Minibinder changes against PTS sugar transporter subunit IIA

The target is PTS sugar transporter subunit IIA from Lacrimispora, possibly a single domain of it.

Target sequence: MTGFLITGHGNFASGIISAVGLVAGRTNRLVGVDFLESYNTDDLEEKLLNALEELQKDYEEILILSDLTGGSPYNQSVMIKMKNPQLNIEVISGCNFPMVIAGIFEGEGMTLKELTHSMILKGRESINCFVPAPFVKTTNNEREDGI

Starting minibinder sequence: SIPALDLTPEQVAERARESRAEPGGSSMQAFSQILQGIAEEAEDPYEFFRSARRAARAAYEVELSAGDPSPESVEGFRDMLRFFDEKVAEYESQ

Computed backbone of the complex, before any changes:
């Protein structure tokens, strides 16, 4: 089973974890690290390493989910991965709530790379914009693009 | 299109400037995308770290030249370059 570390600016991580608690229940698979305004990158790294150590008590595979490519939570996570090539860590940016939900319910029979790919696809596929039906305009003349 | 591994410093800088011009974009965001490409293309760790360092330096110079550099980005580039310099030195000393 995979452990998940969520990290992002402000209350991104704690906010996602709060929402997971309401929708799917509490889980020990999920730990968060908020990048608060008072932190420098050394403070952030220390908190990320502590969270990884806690997850590694129960999980050999860790998936780090960050809010923004190029932000400090992402950059520090990538650096931790590069500094520890012996650890089985993957890093995803652009985390959204559906991505986390997908990860929690998936993973059996998947490699960490397969799970990473699946979560990225599910996160993207969950993003929709309601599009009005074309027949909203049917009270006038018949439209040429419709026939 | 040019593989990330083959980008010159000038081409990296151009991408960093283009990213900064977009809403929500940054030189660090551009570098992070380039770094992902380098990781996919590099054949060995030495090639990876040399190319990552070269790209990070070019993107960092774009950030430093900006009228309003981001402290978060400046700190991030410094941390990454320190690490890349250490790794390159390790491989070159072998």
């Amino acid at each position: 089973m995979t452990g998940f570390l969520i990290t992002g600016h402000g209350n991104f991580a704690s906010g996602i974890i709060s929402a997971v608690g309401l929708v799917a229940g509490r889980t020990n698979r999920l730990v968060g690290v908020d990048f608060l305004e008072s932190y420098n990158t050394d403070d952030l790294e220390e908190k990320l390493l502590n969270a990884l150590e806690e997850l590694q008590k129960d999980y050999e595979e860790i998936l780090i989910l960050s809010d923004l490519t190029g932000g400090s939570p992402y950059n520090q996570s990538v650096m931790i991965k590069m500094k520890n090539p012996q650890l089985n860590i993957e890093v995803i940016s652009g985390c959204n709530f559906p991505m986390v939900i997908a990860g929690i319910f998936e993973g059996e029979g998947m490699t960490l790379k397969e799970l990473t790919h699946s979560m990225i696809l599910k996160g993207r596929e969950s993003i929709n914009c309601f599009v009005p039906a074309p027949f909203v305009k049917t009270t006038n003349n018949e439209r040429e693009d419709g026939i | 299109s040019i593989p990330a591994l083959d980008l010159t410093p000038e081409q990296v800088a151009e991408r960093a400037r283009e990213s900064r011009a977009e809403p929500g974009g940054s030189s660090m965001q551009a570098f992070s995308q380039i770094l992902q490409g380098i990781a996919e293309e590099a054949e060995d760790p030495y090639e990876f770290f040399r190319s990552a360092r070269r790209a990070a330096r070019a993107a960092y110079e774009v950030e430093l030249s900006a009228g309003d550099p981001s402290p978060e980005s400046v700190e991030g580039f410094r941390d990454m370059l320190r690490f890349f310099d250490e790794k390159v030195a390790e491989y070159e000393s072998q």

All structures and outcomes here come from computation, and none has been measured in an experiment.

The first mutant carries E75T, in the binder's fourth helix, and is expected to make no real difference. Glu75 hydrogen-bonds to the target's Thr41, including its backbone, while the shorter threonine only rests against it. Those bonds therefore seem dispensable. The starting design remains the current lead.

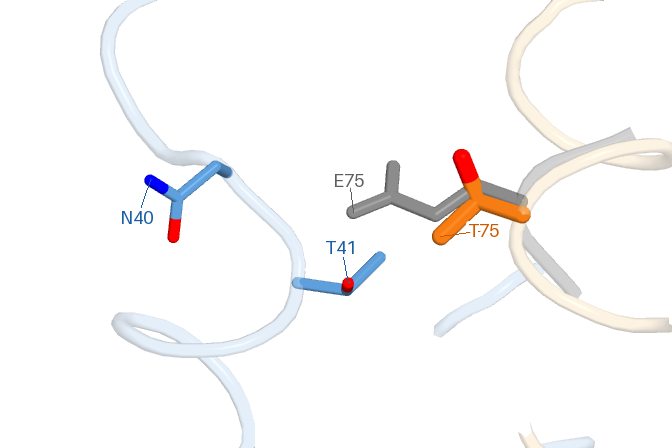
E75T beside target Asn40 and Thr41, with the old side chain in gray, the new one in orange and target residues in blue. Only one of the repeated predictions is pictured each time, with dashes for its possible hydrogen bonds; the discussion ignores those that don't recur across predictions.

F83L, further along the same helix, is expected to help. Leucine lies against the same target residues as phenylalanine: Met79, Met82 and Lys83. The binder's Phe49 also comes into contact with Met82, though its Gln29 leaves target Thr69. A smaller, nonaromatic hydrophobic side chain may settle more easily among these flexible neighbors. This mutant becomes the current lead.

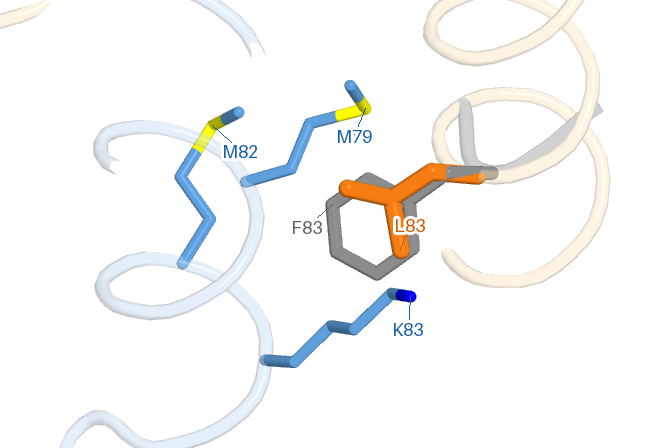
F83L with target Met79, Met82 and Lys83.

Together, F49L and F84H are expected to hurt badly. Phe49, in the third helix, and Phe84, in the fourth, both press against the target's Met82, and the mutant cannot be placed reliably on the target. Replacing these rings with a smaller side chain and a more polar one probably weakens the hydrophobic cover around the methionine. Neither change is kept.

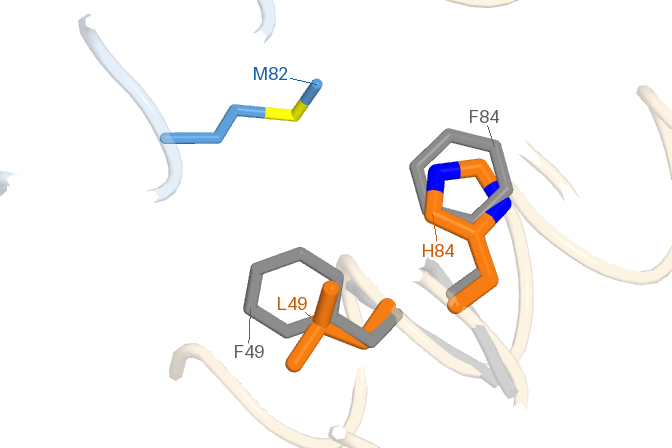
F49L and F84H near target Met82, with the mutant laid onto the earlier design's pose.

A large setback is expected from L35K, in the binder's second helix. Leu35 only grazes the target's Val78, yet with lysine the prediction finds no dependable binding arrangement. So light a contact hardly explains the result, although a charge may be costly beside a nonpolar surface or may disturb the binder's own packing. Leu35 stays.

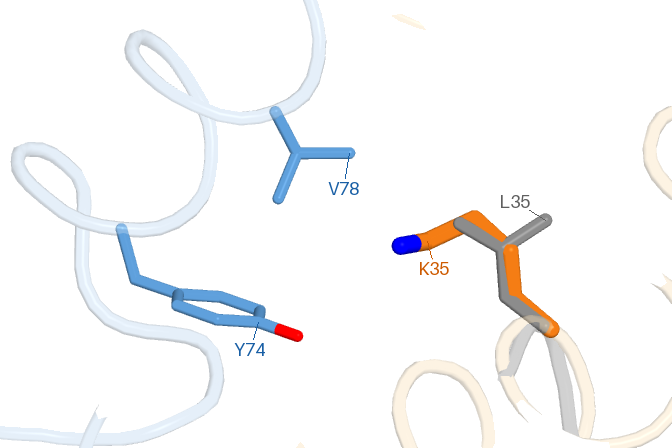
L35K near target Tyr74 and Val78, with the mutant laid onto the earlier design's pose.

The mutant combining L35F and L83A is expected to hurt considerably. Phe35 on the binder makes fuller contact than leucine, reaching the target's Val78 and Met82. Ala83, however, loses Met82 and only skims Met79 and Lys83, and the binder's Met80 leaves target Asn75. The lost bulk at position 83 is a plausible cause, but neither change is tested alone. Both are dropped.

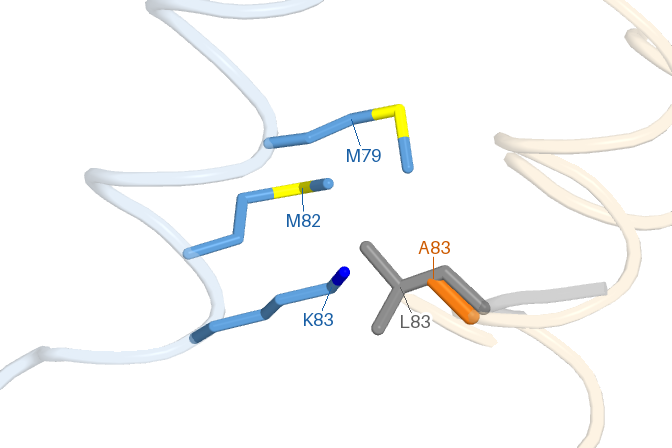
L83A with target Met79, Met82 and Lys83.

M80F, in the fourth helix, is expected to help. The binder's Met80 lies against the target's Asn75 and Met79, and phenylalanine keeps these contacts while extending to Met82. A broad, rigid ring likely covers this stretch of target helix better than a thin, flexible chain. The change joins F83L in the current lead.

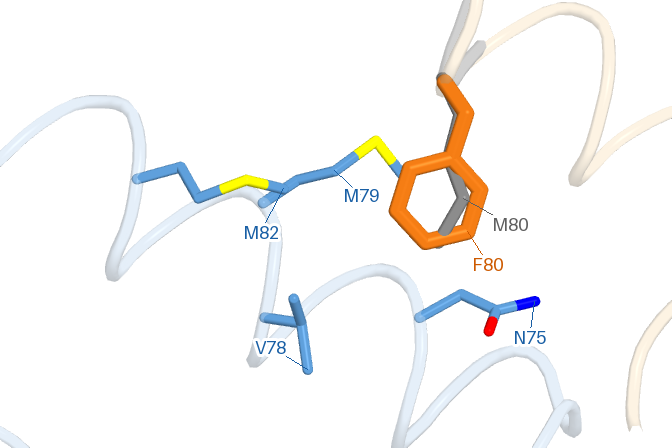
M80F with target Asn75, Val78, Met79 and Met82.

Pairing S32L in the second helix with F48L in the third is also expected to help. Ser32 only brushes the target's Thr69, Gly70, Tyr74 and Asn75, whereas leucine sits firmly against Tyr74, a natural partner for a nonpolar side chain. Leu48 keeps only a trace of Phe48's contact with target Met82. Nearby contacts rearrange: the binder's Leu35 gains Met82, Leu83 loses it, and Phe80 trades it for Val78. The benefit cannot be assigned to either change alone, and both enter the current lead.

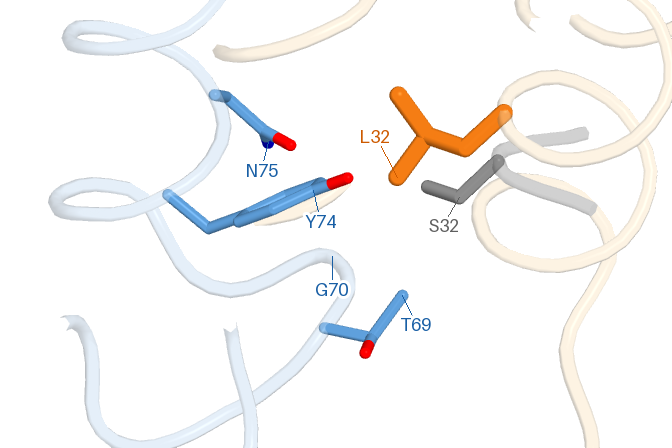
S32L with target Thr69, Gly70, Tyr74 and Asn75.

L32N with F49L is expected to hurt. Asn32 still meets the target's Tyr74, adds Thr69 and hydrogen-bonds to Asn75, which the binder's Met28 now touches too. Leu49, meanwhile, loses the hold that phenylalanine has on target Met82. The added contacts apparently do not repay the loss of hydrophobic surface at one or both positions, so the current lead stands.

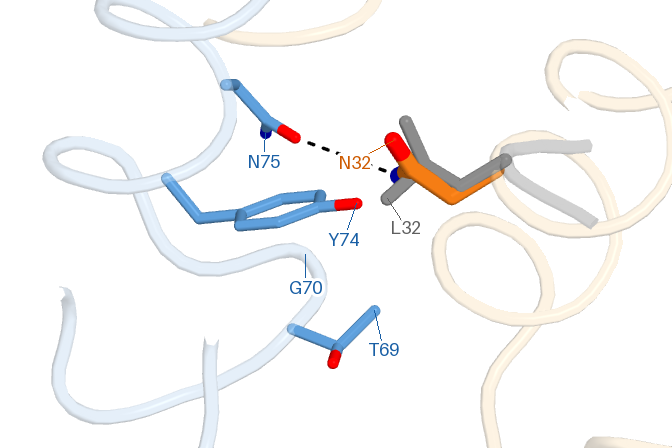
L32N with target Thr69, Gly70, Tyr74 and Asn75.

E72S and E75H, both in the fourth helix, are together expected to hurt severely. The binder's Glu72 hydrogen-bonds to the target's His9 and Ser72, including the Ser72 backbone, and lies against Gly71. Its Glu75 bonds to target Thr41. Neither replacement keeps a steady contact. Since E75T is tolerated, the likelier cause is a serine too short to reach Glu72's partners, though the histidine may contribute. The pair is discarded.

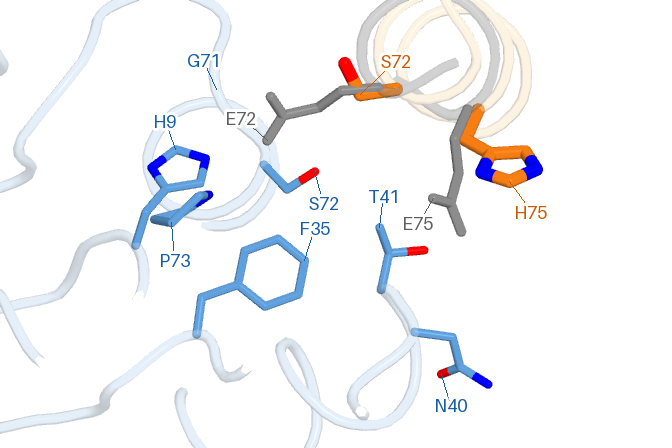
E72S and E75H with target His9, Thr41, Gly71, Ser72 and their neighbors.

D79Y, in the same helix, is expected to hurt a great deal. The binder's Asp79 hydrogen-bonds to the target's Thr41 and Gln76 and touches Met79. Tyrosine gives up those bonds for one to target Glu45, while lying against Gln76 and Met79. The binder's Leu48 and Phe84 gain methionine contacts, but contacts slip between its Glu72 and target Ser72, its Phe80 and Val78, and its Leu83 and Lys83. The stiff ring may fit poorly here and unsettle its neighbors. Asp79 is retained.

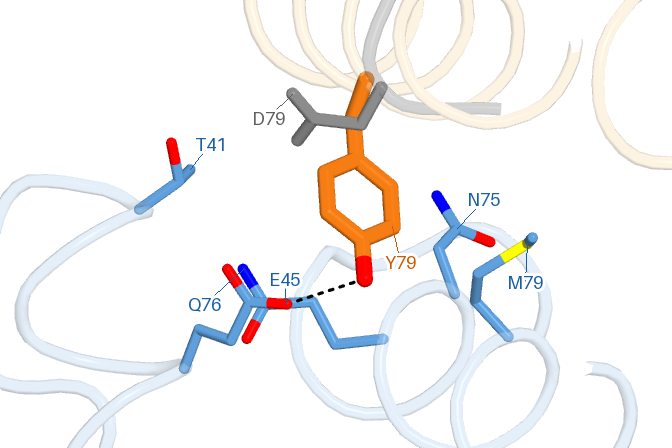
D79Y with target Thr41, Glu45, Asn75, Gln76 and Met79.

Little or no effect is expected from K87E, later in the fourth helix. The binder's Lys87 just skims the target's Lys83. Glutamate could in principle pair with that positive charge, but it forms no lasting contact, which suggests that the position is peripheral. The current lead is unchanged.

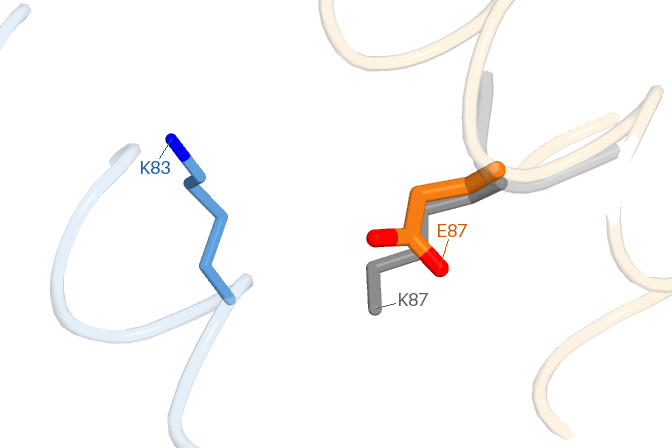
K87E near target Lys83.

Combining L83V and F84R is expected to hurt greatly. In the current lead, Leu83 rests on the target's Met79 and Lys83, and Phe84 on Met82. The mutant yields no trustworthy model of the complex. Valine is shorter and less suited to a helix, and arginine brings a charge to a hydrophobic patch, so either could be responsible. Neither is carried forward.

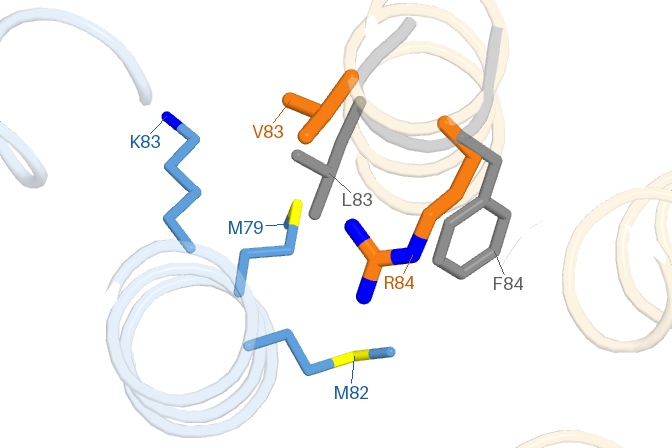
L83V and F84R near target Met79, Met82 and Lys83, with the mutant laid onto the earlier design's pose.

D79R is expected to be roughly neutral. Arginine keeps aspartate's hydrogen bond to the target's Gln76 and its contact with Met79, and forms salt bridges with target Asp42 and Glu45. Neither it nor the binder's Glu75 now bonds to target Thr41, so the gains and losses may cancel. Unlike tyrosine, this large side chain is flexible, which may be why it is tolerated. The current lead keeps Asp79.

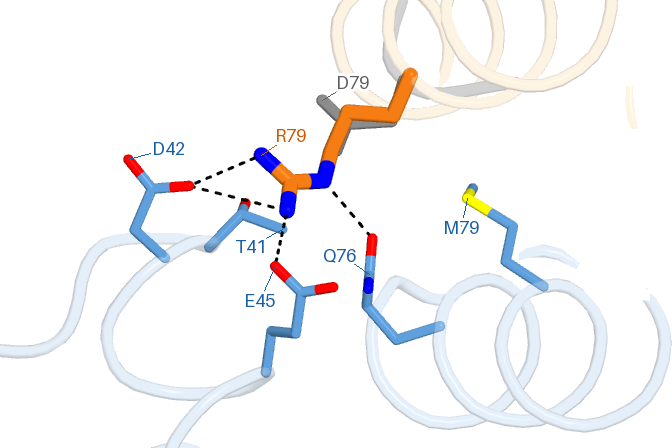
D79R with target Thr41, Asp42, Glu45, Gln76 and Met79.

The mutant with F49S and G76N is expected to hurt. Gly76, in the fourth helix, makes only glancing contact with the target's Asn75 and Met79. Asparagine there hydrogen-bonds to target Ser72 and Gln76 and touches Asn75, as the binder's Met28 now does. Ser49, however, loses target Met82. As with L32N and F49L, new polar bonds seem not to offset the loss of Phe49, though the asparagine could carry its own cost. Both changes are set aside.

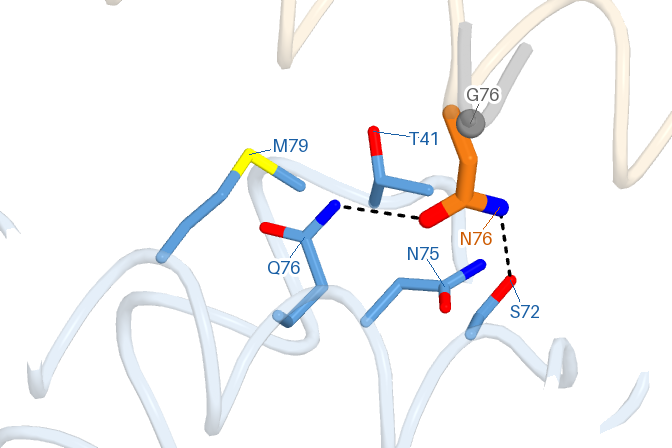
G76N with target Thr41, Ser72, Asn75, Gln76 and Met79.

Made together, L32Y and E72Q are expected to hurt sharply. Tyr32 keeps leucine's contact with the target's Tyr74, adds Val78 and hydrogen-bonds to Asn75. Gln72 retains the bond to target His9 and the contact with Gly71, but loses Glu72's bonds to Ser72. The binder's Met28 also leaves target Gly70, and its Glu75 stops bonding to Thr41. The site may need a charged carboxylate, although crowding by the tyrosine cannot be excluded. The current lead stays as it is.

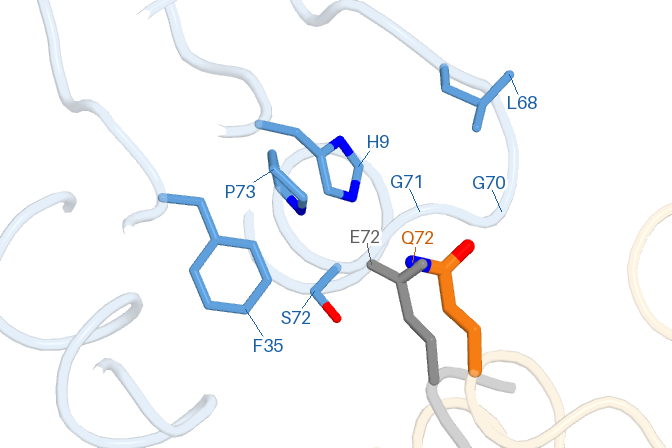
E72Q with target His9, Gly71, Ser72 and their neighbors.

Heavy damage is expected from L48G with F84L. Gly48 loses even leucine's faint contact with the target's Met82, and Leu84 only grazes that residue where phenylalanine lies firmly against it. The binder shifts on the target, loosening its Glu72 against target His9 and Ser72 and breaking its Asp79 bond to Thr41. Less bulk around Met82 may be the cause, and glycine may also weaken the third helix. The mutant is not adopted.

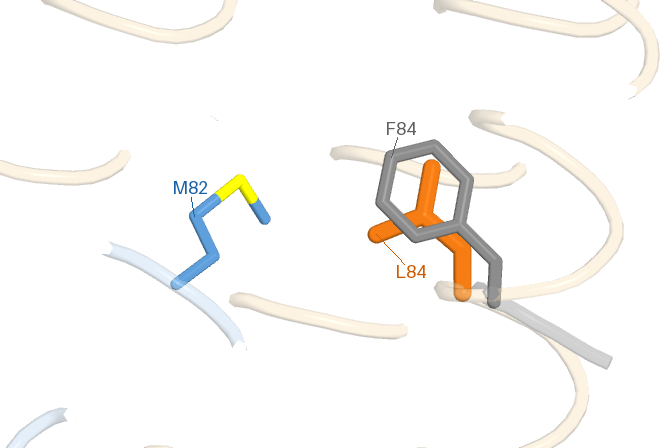
F84L with target Met82.

E75H with F80T is expected to hurt strongly. The changes replace Glu75, which bonds to the target's Thr41, and Phe80, which spans its Asn75, Val78 and Met79. No convincing bound arrangement emerges. A small, polar threonine probably cannot cover that surface, but histidine at position 75 is never tested alone and may share the blame. Neither change is kept.

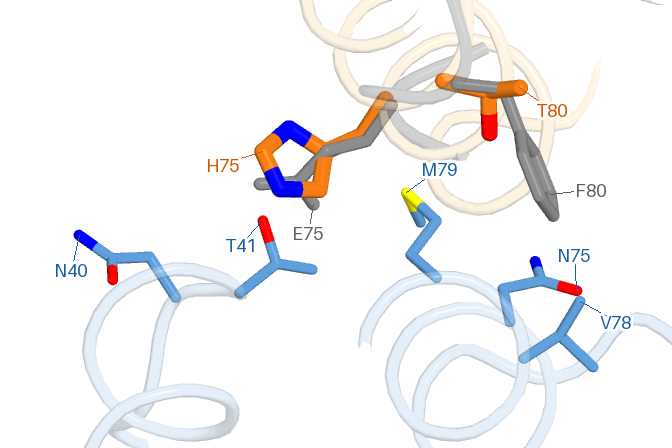
E75H and F80T near target Asn40, Thr41, Asn75, Val78 and Met79, with the mutant laid onto the earlier design's pose.

The best design overall carries S32L, F48L, M80F and F83L. It is predicted to be far better than the start, and its interface is modelled with confidence.

Final minibinder sequence: SIPALDLTPEQVAERARESRAEPGGSSMQAFLQILQGIAEEAEDPYELFRSARRAARAAYEVELSAGDPSPESVEGFRDFLRLFDEKVAEYESQ

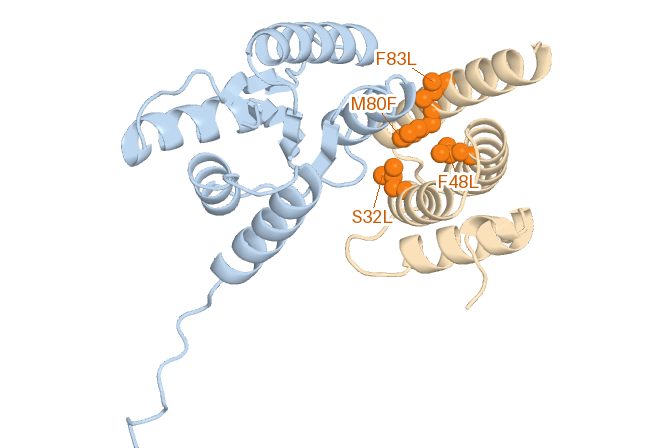
The whole final complex, with the target in pale blue, the binder in pale orange and side chains that differ from the start as orange spheres.

The predictions favor a binder that covers the target's helical surface from Tyr74 to Lys83 with well-fitted hydrophobic side chains. On the binder, that means phenylalanine at position 80 over target Asn75, Val78 and Met79, and leucine at 83 against Met79 and Lys83. Phe49, Phe84 and Leu35 surround target Met82. Leu32 against target Tyr74 is favored in combination with Leu48.

On the polar side, the predictions favor glutamate at binder position 72, bonded to target His9 and Ser72. Position 79 accepts aspartate or arginine, each bonding to target Gln76. Position 75 tolerates threonine in place of glutamate, and position 87 takes lysine or glutamate about equally well.

The predictions disfavor lysine at binder position 35 and tyrosine at 79. They also disfavor every mutant that replaces Glu72, Phe49 or Phe84, or shrinks Phe80 or Leu83, although that evidence comes from paired changes. Added hydrogen bonds are not expected to help when they come at the expense of these hydrophobic contacts or the Glu72 anchor.